Biochemist: The target is a bacterial C4-type zinc ribbon domain-containing protein, with this sequence: MSLSFHLFQLQKLDSQVSTASNRIAEINRLLAQNEALVRAQTQLDDCAEKLKNARGTLREVEISVHNKRIKTEQSEAALYGGTVKIPKELQDLQKEIASLKGIIAQLEDNQLEAMVVVEESEQNFRDAEARLNQVKAEQAGQSASLMGESSNLQMLLDRLQIERNALTSQLNPGLLENYTQLRGAKHGLAVAEVEDGCCTACGSTLTAAEIQAARSSTRLVNCPMCGRILYSG

The starting design is a 74-residue minibinder: SLIELIQQEIRETEEEIRTNEEKYNTALAQYQAGGVSKEEAQRLRREVMRAGMAIARYQRELARKRRYLAEALA

The predicted pose of the binder on its target:
């Protein structure tokens, strides 16, 4: 087999290694992400705080209503019990009871509004809890899938390394170094196929002498435009 | 007189219960029939709750006034 064929095969292996390695790095980045989980947890915590505050407001209004009912009943007992006999005092007591009943009606309206806020806050909390559970389940499934893919890619990398060692053990170390430097400089493509008289990497038209030289089994020739090693399959 | 006062207030409380029962039944029927916006359904539910709270308040008041009337007549 020609030297150019061996280097073309090595480039195929190195491209597979790069692709697999880049995918594993991306998988590791994806597995480290928790933005959706943090957002869902933050929303749940916010709903929990709003619910706590709504329940506190309702308790305060319930206490106020209770206290005013007690006051009203005490005044009613004085009025209807017959212990107050002075006409002016009876009139004042009737006015006080009427005033207290107006206050209770307003406080009961406030209680109703607080009850509605509690109900809305309870529903928002349940919805946020369900959303957090959904995000957890989705993330667990995605993580399992990504870990499986990463494991398969590691097995592929191990196999590719064995094949690469076999190929490189048969190559001149200086040639391997030149290929490695060229691959780094040319964005992973150190070897270019010759197709229809052209370098397939840069599109340059090659002379008949250059095409003939690329067919040599014992020497390498570079594209005069891009510098890549030419392979004529 | 005290008896007359209590009797008048009982009649007034009974009328408030009747009025709020009508409000309760009307709003509840509209809520149960459906076919209204989410916002209108919430308004109707609030009306049902408000009327229910008023009925309970007047029923407690009525019970107390009937007891006071019985004591005044004894």

How does it sit?

Structural biologist: Two binder helices lie against a helical face of the target. The first gathers around target Tyr80, while the second runs from target Glu119 past Leu112 and Glu108 to Tyr80, mixing salt bridges with nonpolar contacts. All structures and binding changes here are computed, with no measurement to confirm them. Each variant is compared with the template, the best design so far.

Biochemist: Binder Ile6, in the first helix, rests against target Tyr80. What does Ile6Arg do?

Structural biologist: Predicted affinity is far lower, and no reliable binding pose emerges. A long, charged side chain is probably a poor substitute for compact hydrocarbon beside that ring.

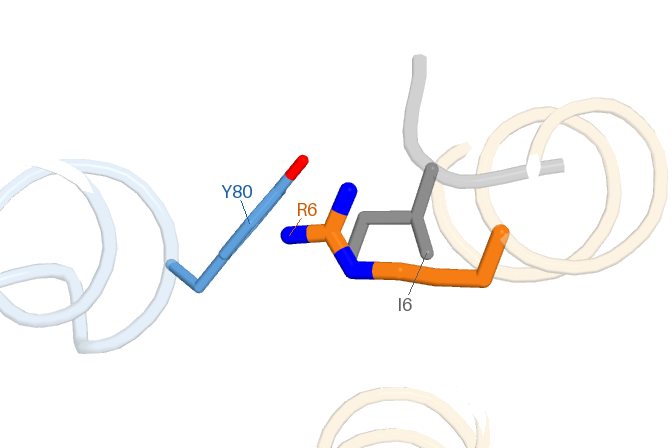
Ile6Arg near target Tyr80, with the old side chain gray, the new one orange and target residues blue. Throughout, dashed lines are the polar contacts of just the one model drawn; the discussion ignores those that don't recur across predictions.

Biochemist: In the second helix, Arg64 forms salt bridges with target Glu73 and Glu76. What about Arg64Tyr?

Structural biologist: It is computed to be unfavorable. Tyrosine hydrogen-bonds to the Glu73 backbone and touches Glu76, but that apparently cannot repay two lost salt bridges.

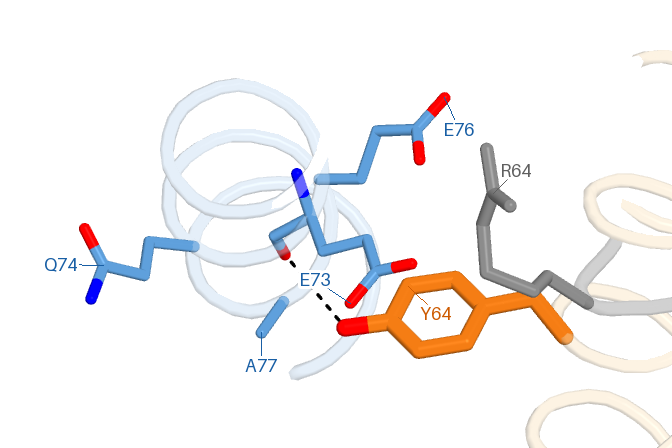
Arg64Tyr with target Glu73, Gln74, Glu76 and Ala77.

Biochemist: One turn along, Tyr68 lies against target Ala77 and Tyr80. And Tyr68His?

Structural biologist: The calculation disfavors it. Histidine keeps Tyr80 but loses Ala77, suggesting that the smaller, more polar ring covers this patch less well.

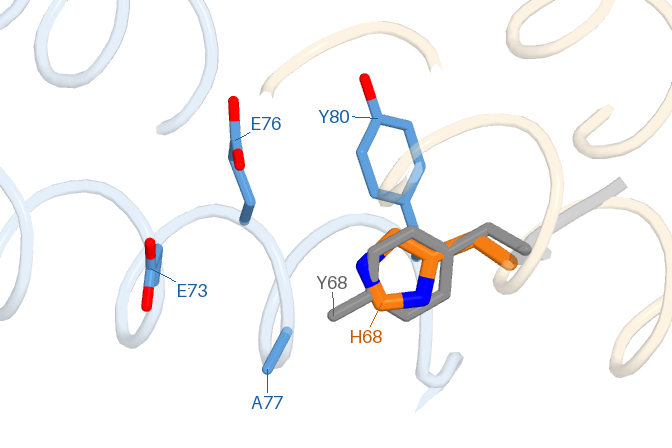
Tyr68His with target Glu73, Glu76, Ala77 and Tyr80.

Biochemist: Leu5 grazes target Tyr80 and Gln94, and Arg57 lies along target Glu108 in a salt bridge. What if Leu5Lys and Arg57Leu come together?

Structural biologist: They are predicted to impair binding severely, leaving the pose uncertain. Removing the salt bridge or putting a charge near Tyr80 could be responsible; this variant cannot separate them.

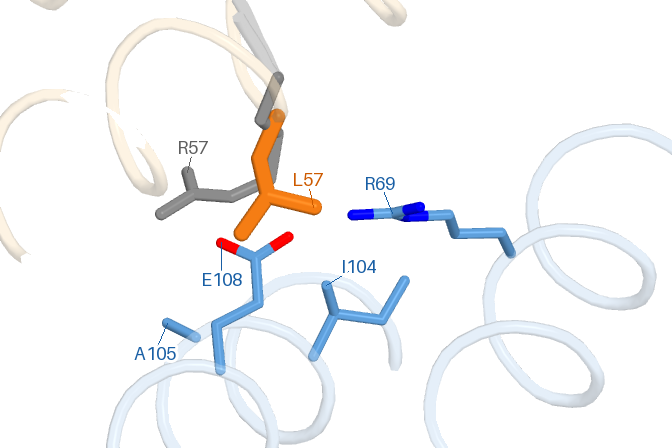
Arg57Leu, overlaid on the template's pose, with target Arg69, Ile104, Ala105 and Glu108.

Biochemist: Back at Arg64, between its two target glutamates, how does Arg64Gln fare?

Structural biologist: It is predicted to destabilize the complex. Glutamine makes no lasting target contact, although binder Leu5 now meets target Leu79. Shorter and neutral, glutamine presumably cannot hold the acidic pair.

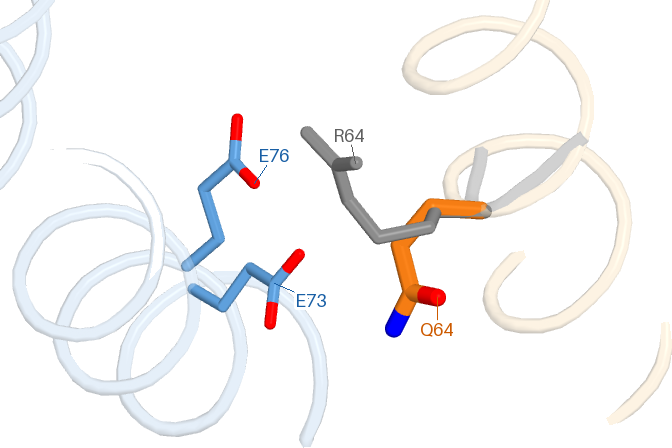
Arg64Gln with target Glu73 and Glu76.

Biochemist: Suppose Arg64Glu at that site is combined with Leu2Ile, where the leucine leans on target Tyr80.

Structural biologist: Predicted affinity is lower. Ile2 only brushes target Leu79 and Tyr80, and Glu64 sits near the like charge of Glu73. Repulsion fits the other results at position 64, but either replacement may contribute.

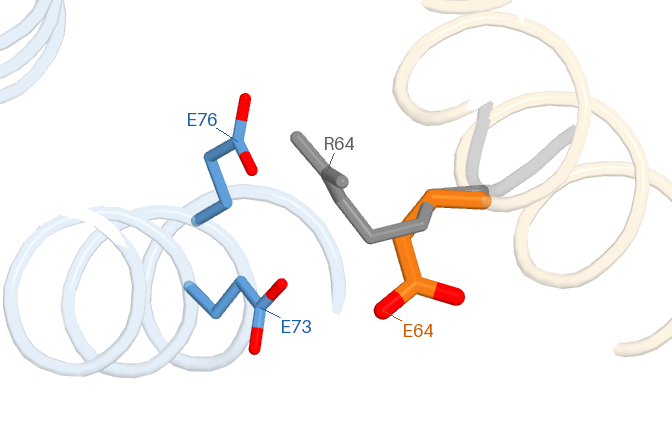
Arg64Glu with target Glu73 and Glu76.

Biochemist: Binder Glu61 pairs with target Lys101 but also sits close to acidic target Glu76. What happens with Glu61His?

Structural biologist: This one is disfavored by the calculation. Histidine touches Lys101 without a salt bridge. Binder Arg60 gains a bridge to target Glu108, and Leu5 reaches target Leu79, yet the original pairing seems to be worth more.

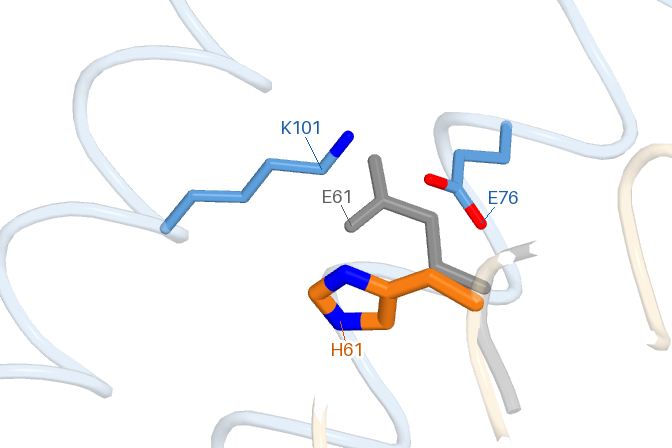
Glu61His with target Glu76 and Lys101.

Biochemist: Met53, midway along the second helix, nestles against target Glu108 and Gln111. What about Met53Tyr with Tyr68Thr, which removes the ring beside target Ala77 and Tyr80?

Structural biologist: The pair is computed to be strongly unfavorable, with no dependable pose. Tyrosine might crowd position 53 and threonine might fall short at 68, but neither is isolated here.

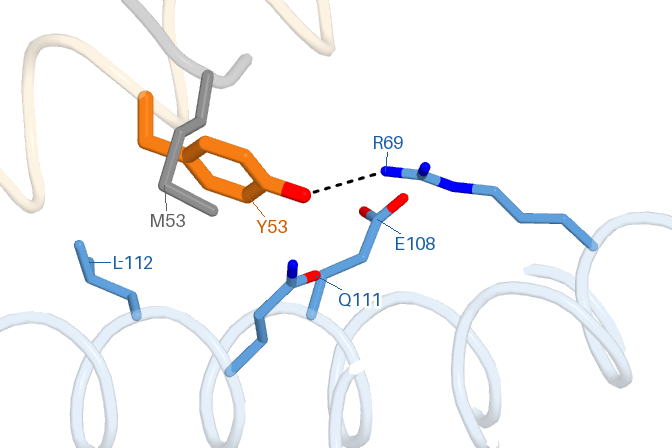
Met53Tyr with target Arg69, Glu108, Gln111 and Leu112.

Biochemist: And Met53His alone, at that spot by Glu108 and Gln111?

Structural biologist: Predicted affinity is much lower, and the binder cannot be placed with confidence. A rigid, polar ring may not fit where flexible methionine does.

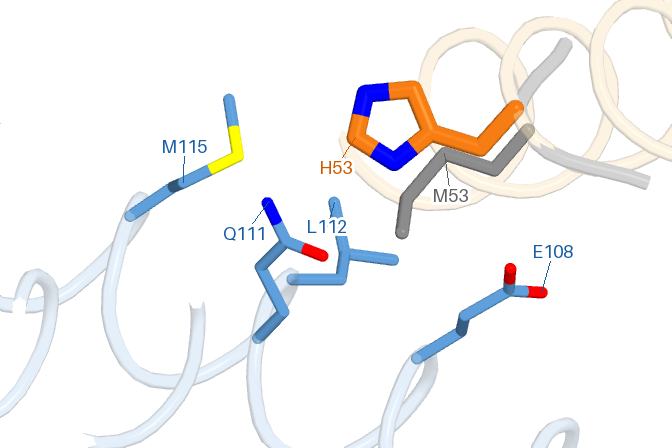
Met53His with target Glu108, Gln111, Leu112 and Met115.

Biochemist: What does Arg57Asn do, given the arginine's salt bridge to target Glu108?

Structural biologist: It is predicted to impair binding. Asparagine hydrogen-bonds to target Arg69 and Glu108, but these bonds seem a weaker substitute for the charge pair and arginine's long contact surface.

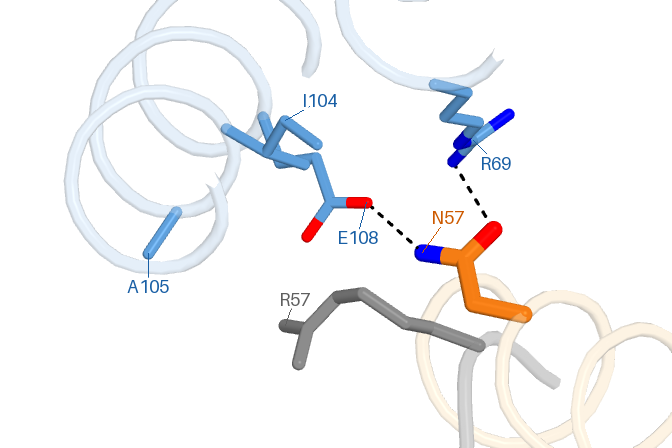
Arg57Asn with target Arg69, Ile104, Ala105 and Glu108.

Biochemist: Returning to Ile6 against target Tyr80, what about Ile6Pro?

Structural biologist: The calculation strongly disfavors it and gives no trustworthy pose. Proline lacks a backbone amide hydrogen and may distort the helix. Like arginine, it also gives up isoleucine's fit against the ring.

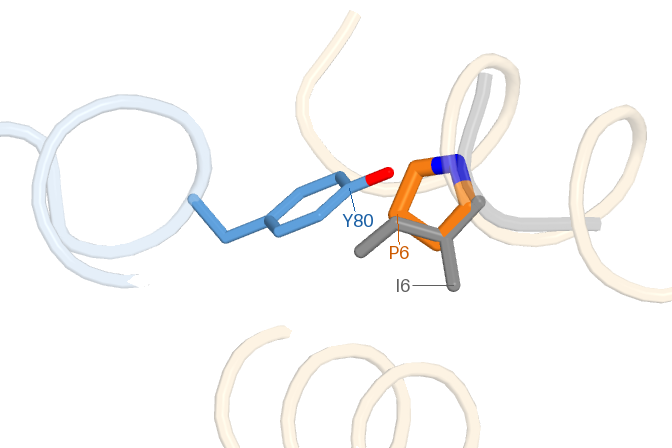
Ile6Pro with target Tyr80.

Biochemist: Arg45, early in the second helix, forms a salt bridge with target Glu119. How does Arg45Gln compare?

Structural biologist: It is computed to be unfavorable. Glutamine has no persistent partner, and a new contact between binder Leu5 and target Gln94 does not compensate. Even this outlying charge pair appears useful.

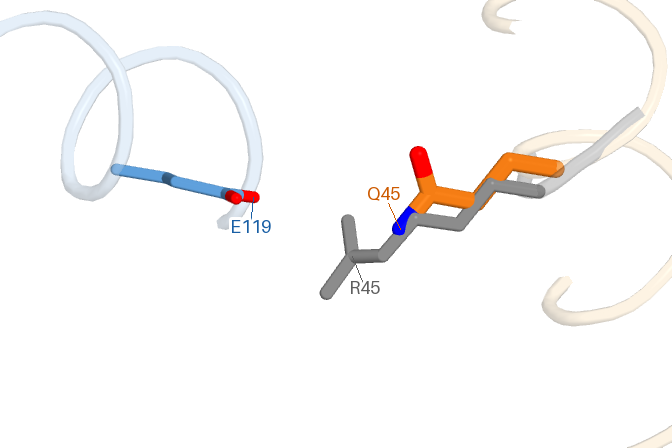
Arg45Gln with target Glu119.

Biochemist: Leu2 sits against target Tyr80. What follows from Leu2Tyr?

Structural biologist: Predicted affinity is lower. Tyrosine merely skims target Leu79, Tyr80 and loop residue Gly82. Isoleucine also makes only glancing contact here, so leucine's particular shape probably matters.

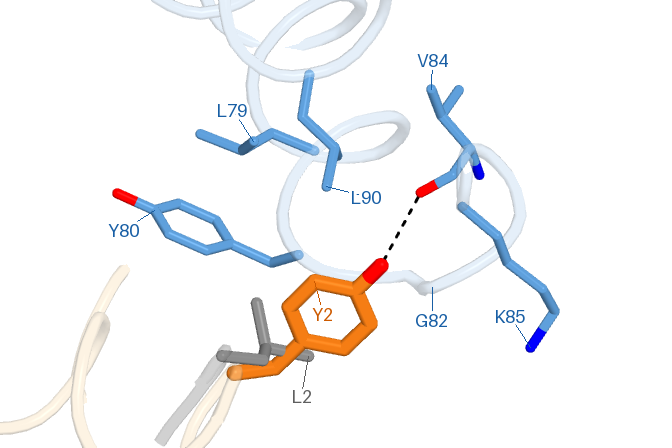
Leu2Tyr with target Leu79, Tyr80, Gly82, Val84, Lys85 and Leu90.

Biochemist: Met53 touches target Glu108, an acid, as well as Gln111. What about Met53Lys?

Structural biologist: It is predicted to destabilize the complex greatly, with no credible pose. Lysine is flexible too, so flexibility alone is insufficient. With histidine's result, this suggests the site wants a nonpolar chain, perhaps because target Leu112 and Met115 are nearby.

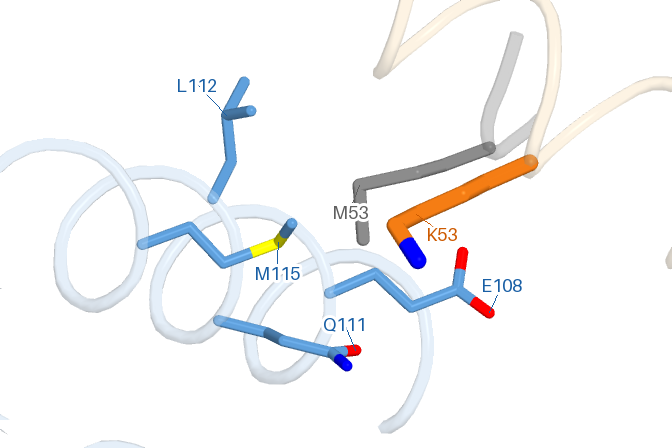
Met53Lys with target Glu108, Gln111, Leu112 and Met115.

Biochemist: Glu9, in the first helix, touches and hydrogen-bonds to target Tyr80, while Ala56, in the second, has no regular target contact. What do Glu9Ala and Ala56Arg do together?

Structural biologist: They are predicted to improve binding, and both enter the template. Ala9 touches Tyr80 without the hydrogen bond, and Arg56 has no regular partner either. Binder Leu5 now settles against target Leu79 and Tyr80, and binder Lys65 also reaches Tyr80. A smaller residue at 9 may let its neighbors close in, but the contacts reveal no role for Arg56, and neither replacement can take the credit alone.

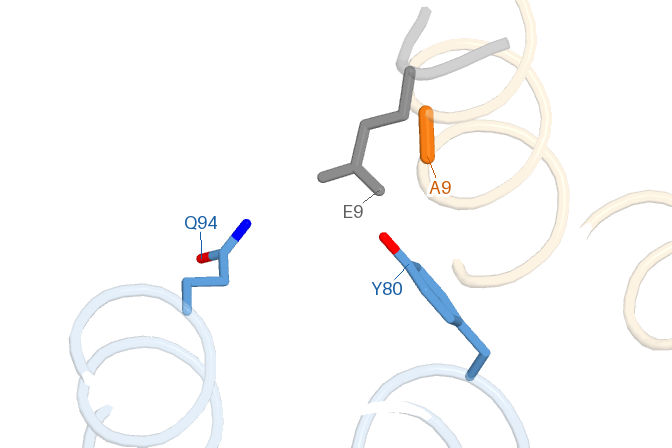
Glu9Ala with target Tyr80 and Gln94.

Biochemist: In this template, Tyr68 contacts target Glu76, Ala77 and Tyr80 and hydrogen-bonds to the Ala77 backbone. What about Tyr68Phe?

Structural biologist: Predicted affinity is essentially unchanged, so the template keeps tyrosine. Phenylalanine loses the hydrogen bond and the Glu76 contact but retains Ala77 and Tyr80. Given histidine's result, the six-membered ring seems to matter more than the hydroxyl.

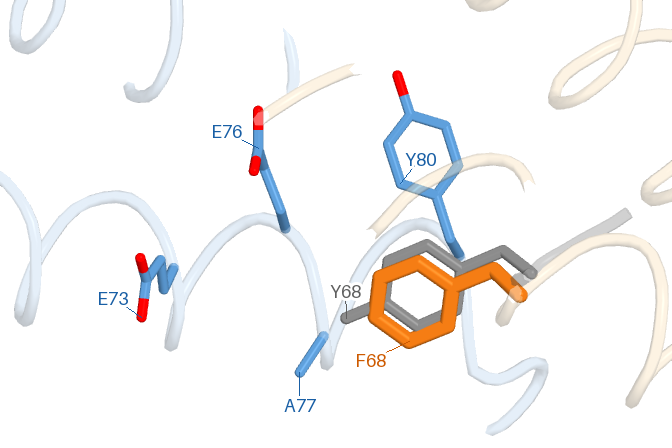
Tyr68Phe with target Glu73, Glu76, Ala77 and Tyr80.

Biochemist: Lys65, in the second helix, touches target Tyr80 and lies near the like charge of target Lys101. And Lys65Tyr?

Structural biologist: The calculation favors it, and it joins the template. Tyrosine lies against Glu76 and Tyr80 and hydrogen-bonds to Glu76 and Lys101. Binder Glu61 also no longer sits close to Glu76. The gain likely comes from exchanging charge repulsion for hydrogen bonds and aromatic contact.

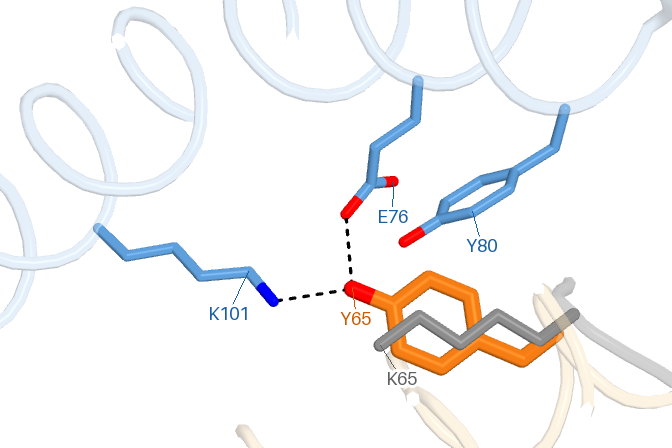
Lys65Tyr with target Glu76, Tyr80 and Lys101.

Biochemist: Which design is best overall?

Structural biologist: The one carrying Glu9Ala, Ala56Arg and Lys65Tyr. Its interface is confidently modelled, and its predicted affinity is far higher than that of the starting design: SLIELIQQAIRETEEEIRTNEEKYNTALAQYQAGGVSKEEAQRLRREVMRAGMAIRRYQRELARYRRYLAEALA

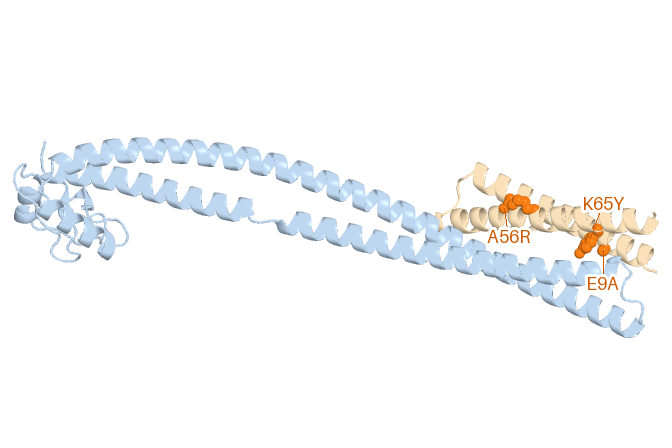
The whole final complex, with the target pale blue, the binder pale orange and side chains that differ from the start as orange spheres.

Biochemist: So what does this target want from a binder?

Structural biologist: The predictions favor surrounding target Tyr80 with aliphatic Leu2, Leu5 and Ile6, tyrosine at 65, and tyrosine or phenylalanine at 68. Alanine at 9 is favored together with arginine at 56. In the middle, they favor Met53 against target Glu108, Gln111 and Leu112.

They also favor matched charges: binder Arg45 with target Glu119, Arg57 with Glu108, Arg64 with Glu73 and Glu76, and Glu61 with Lys101. Binder Arg46, Met49 and Arg50 contribute contacts too, but no variant tests them.

The calculation most strongly disfavors arginine or proline at 6 and histidine or lysine at 53. It also argues against tyrosine at 2, histidine at 68, and trading those salt bridges for neutral side chains, even ones that form hydrogen bonds.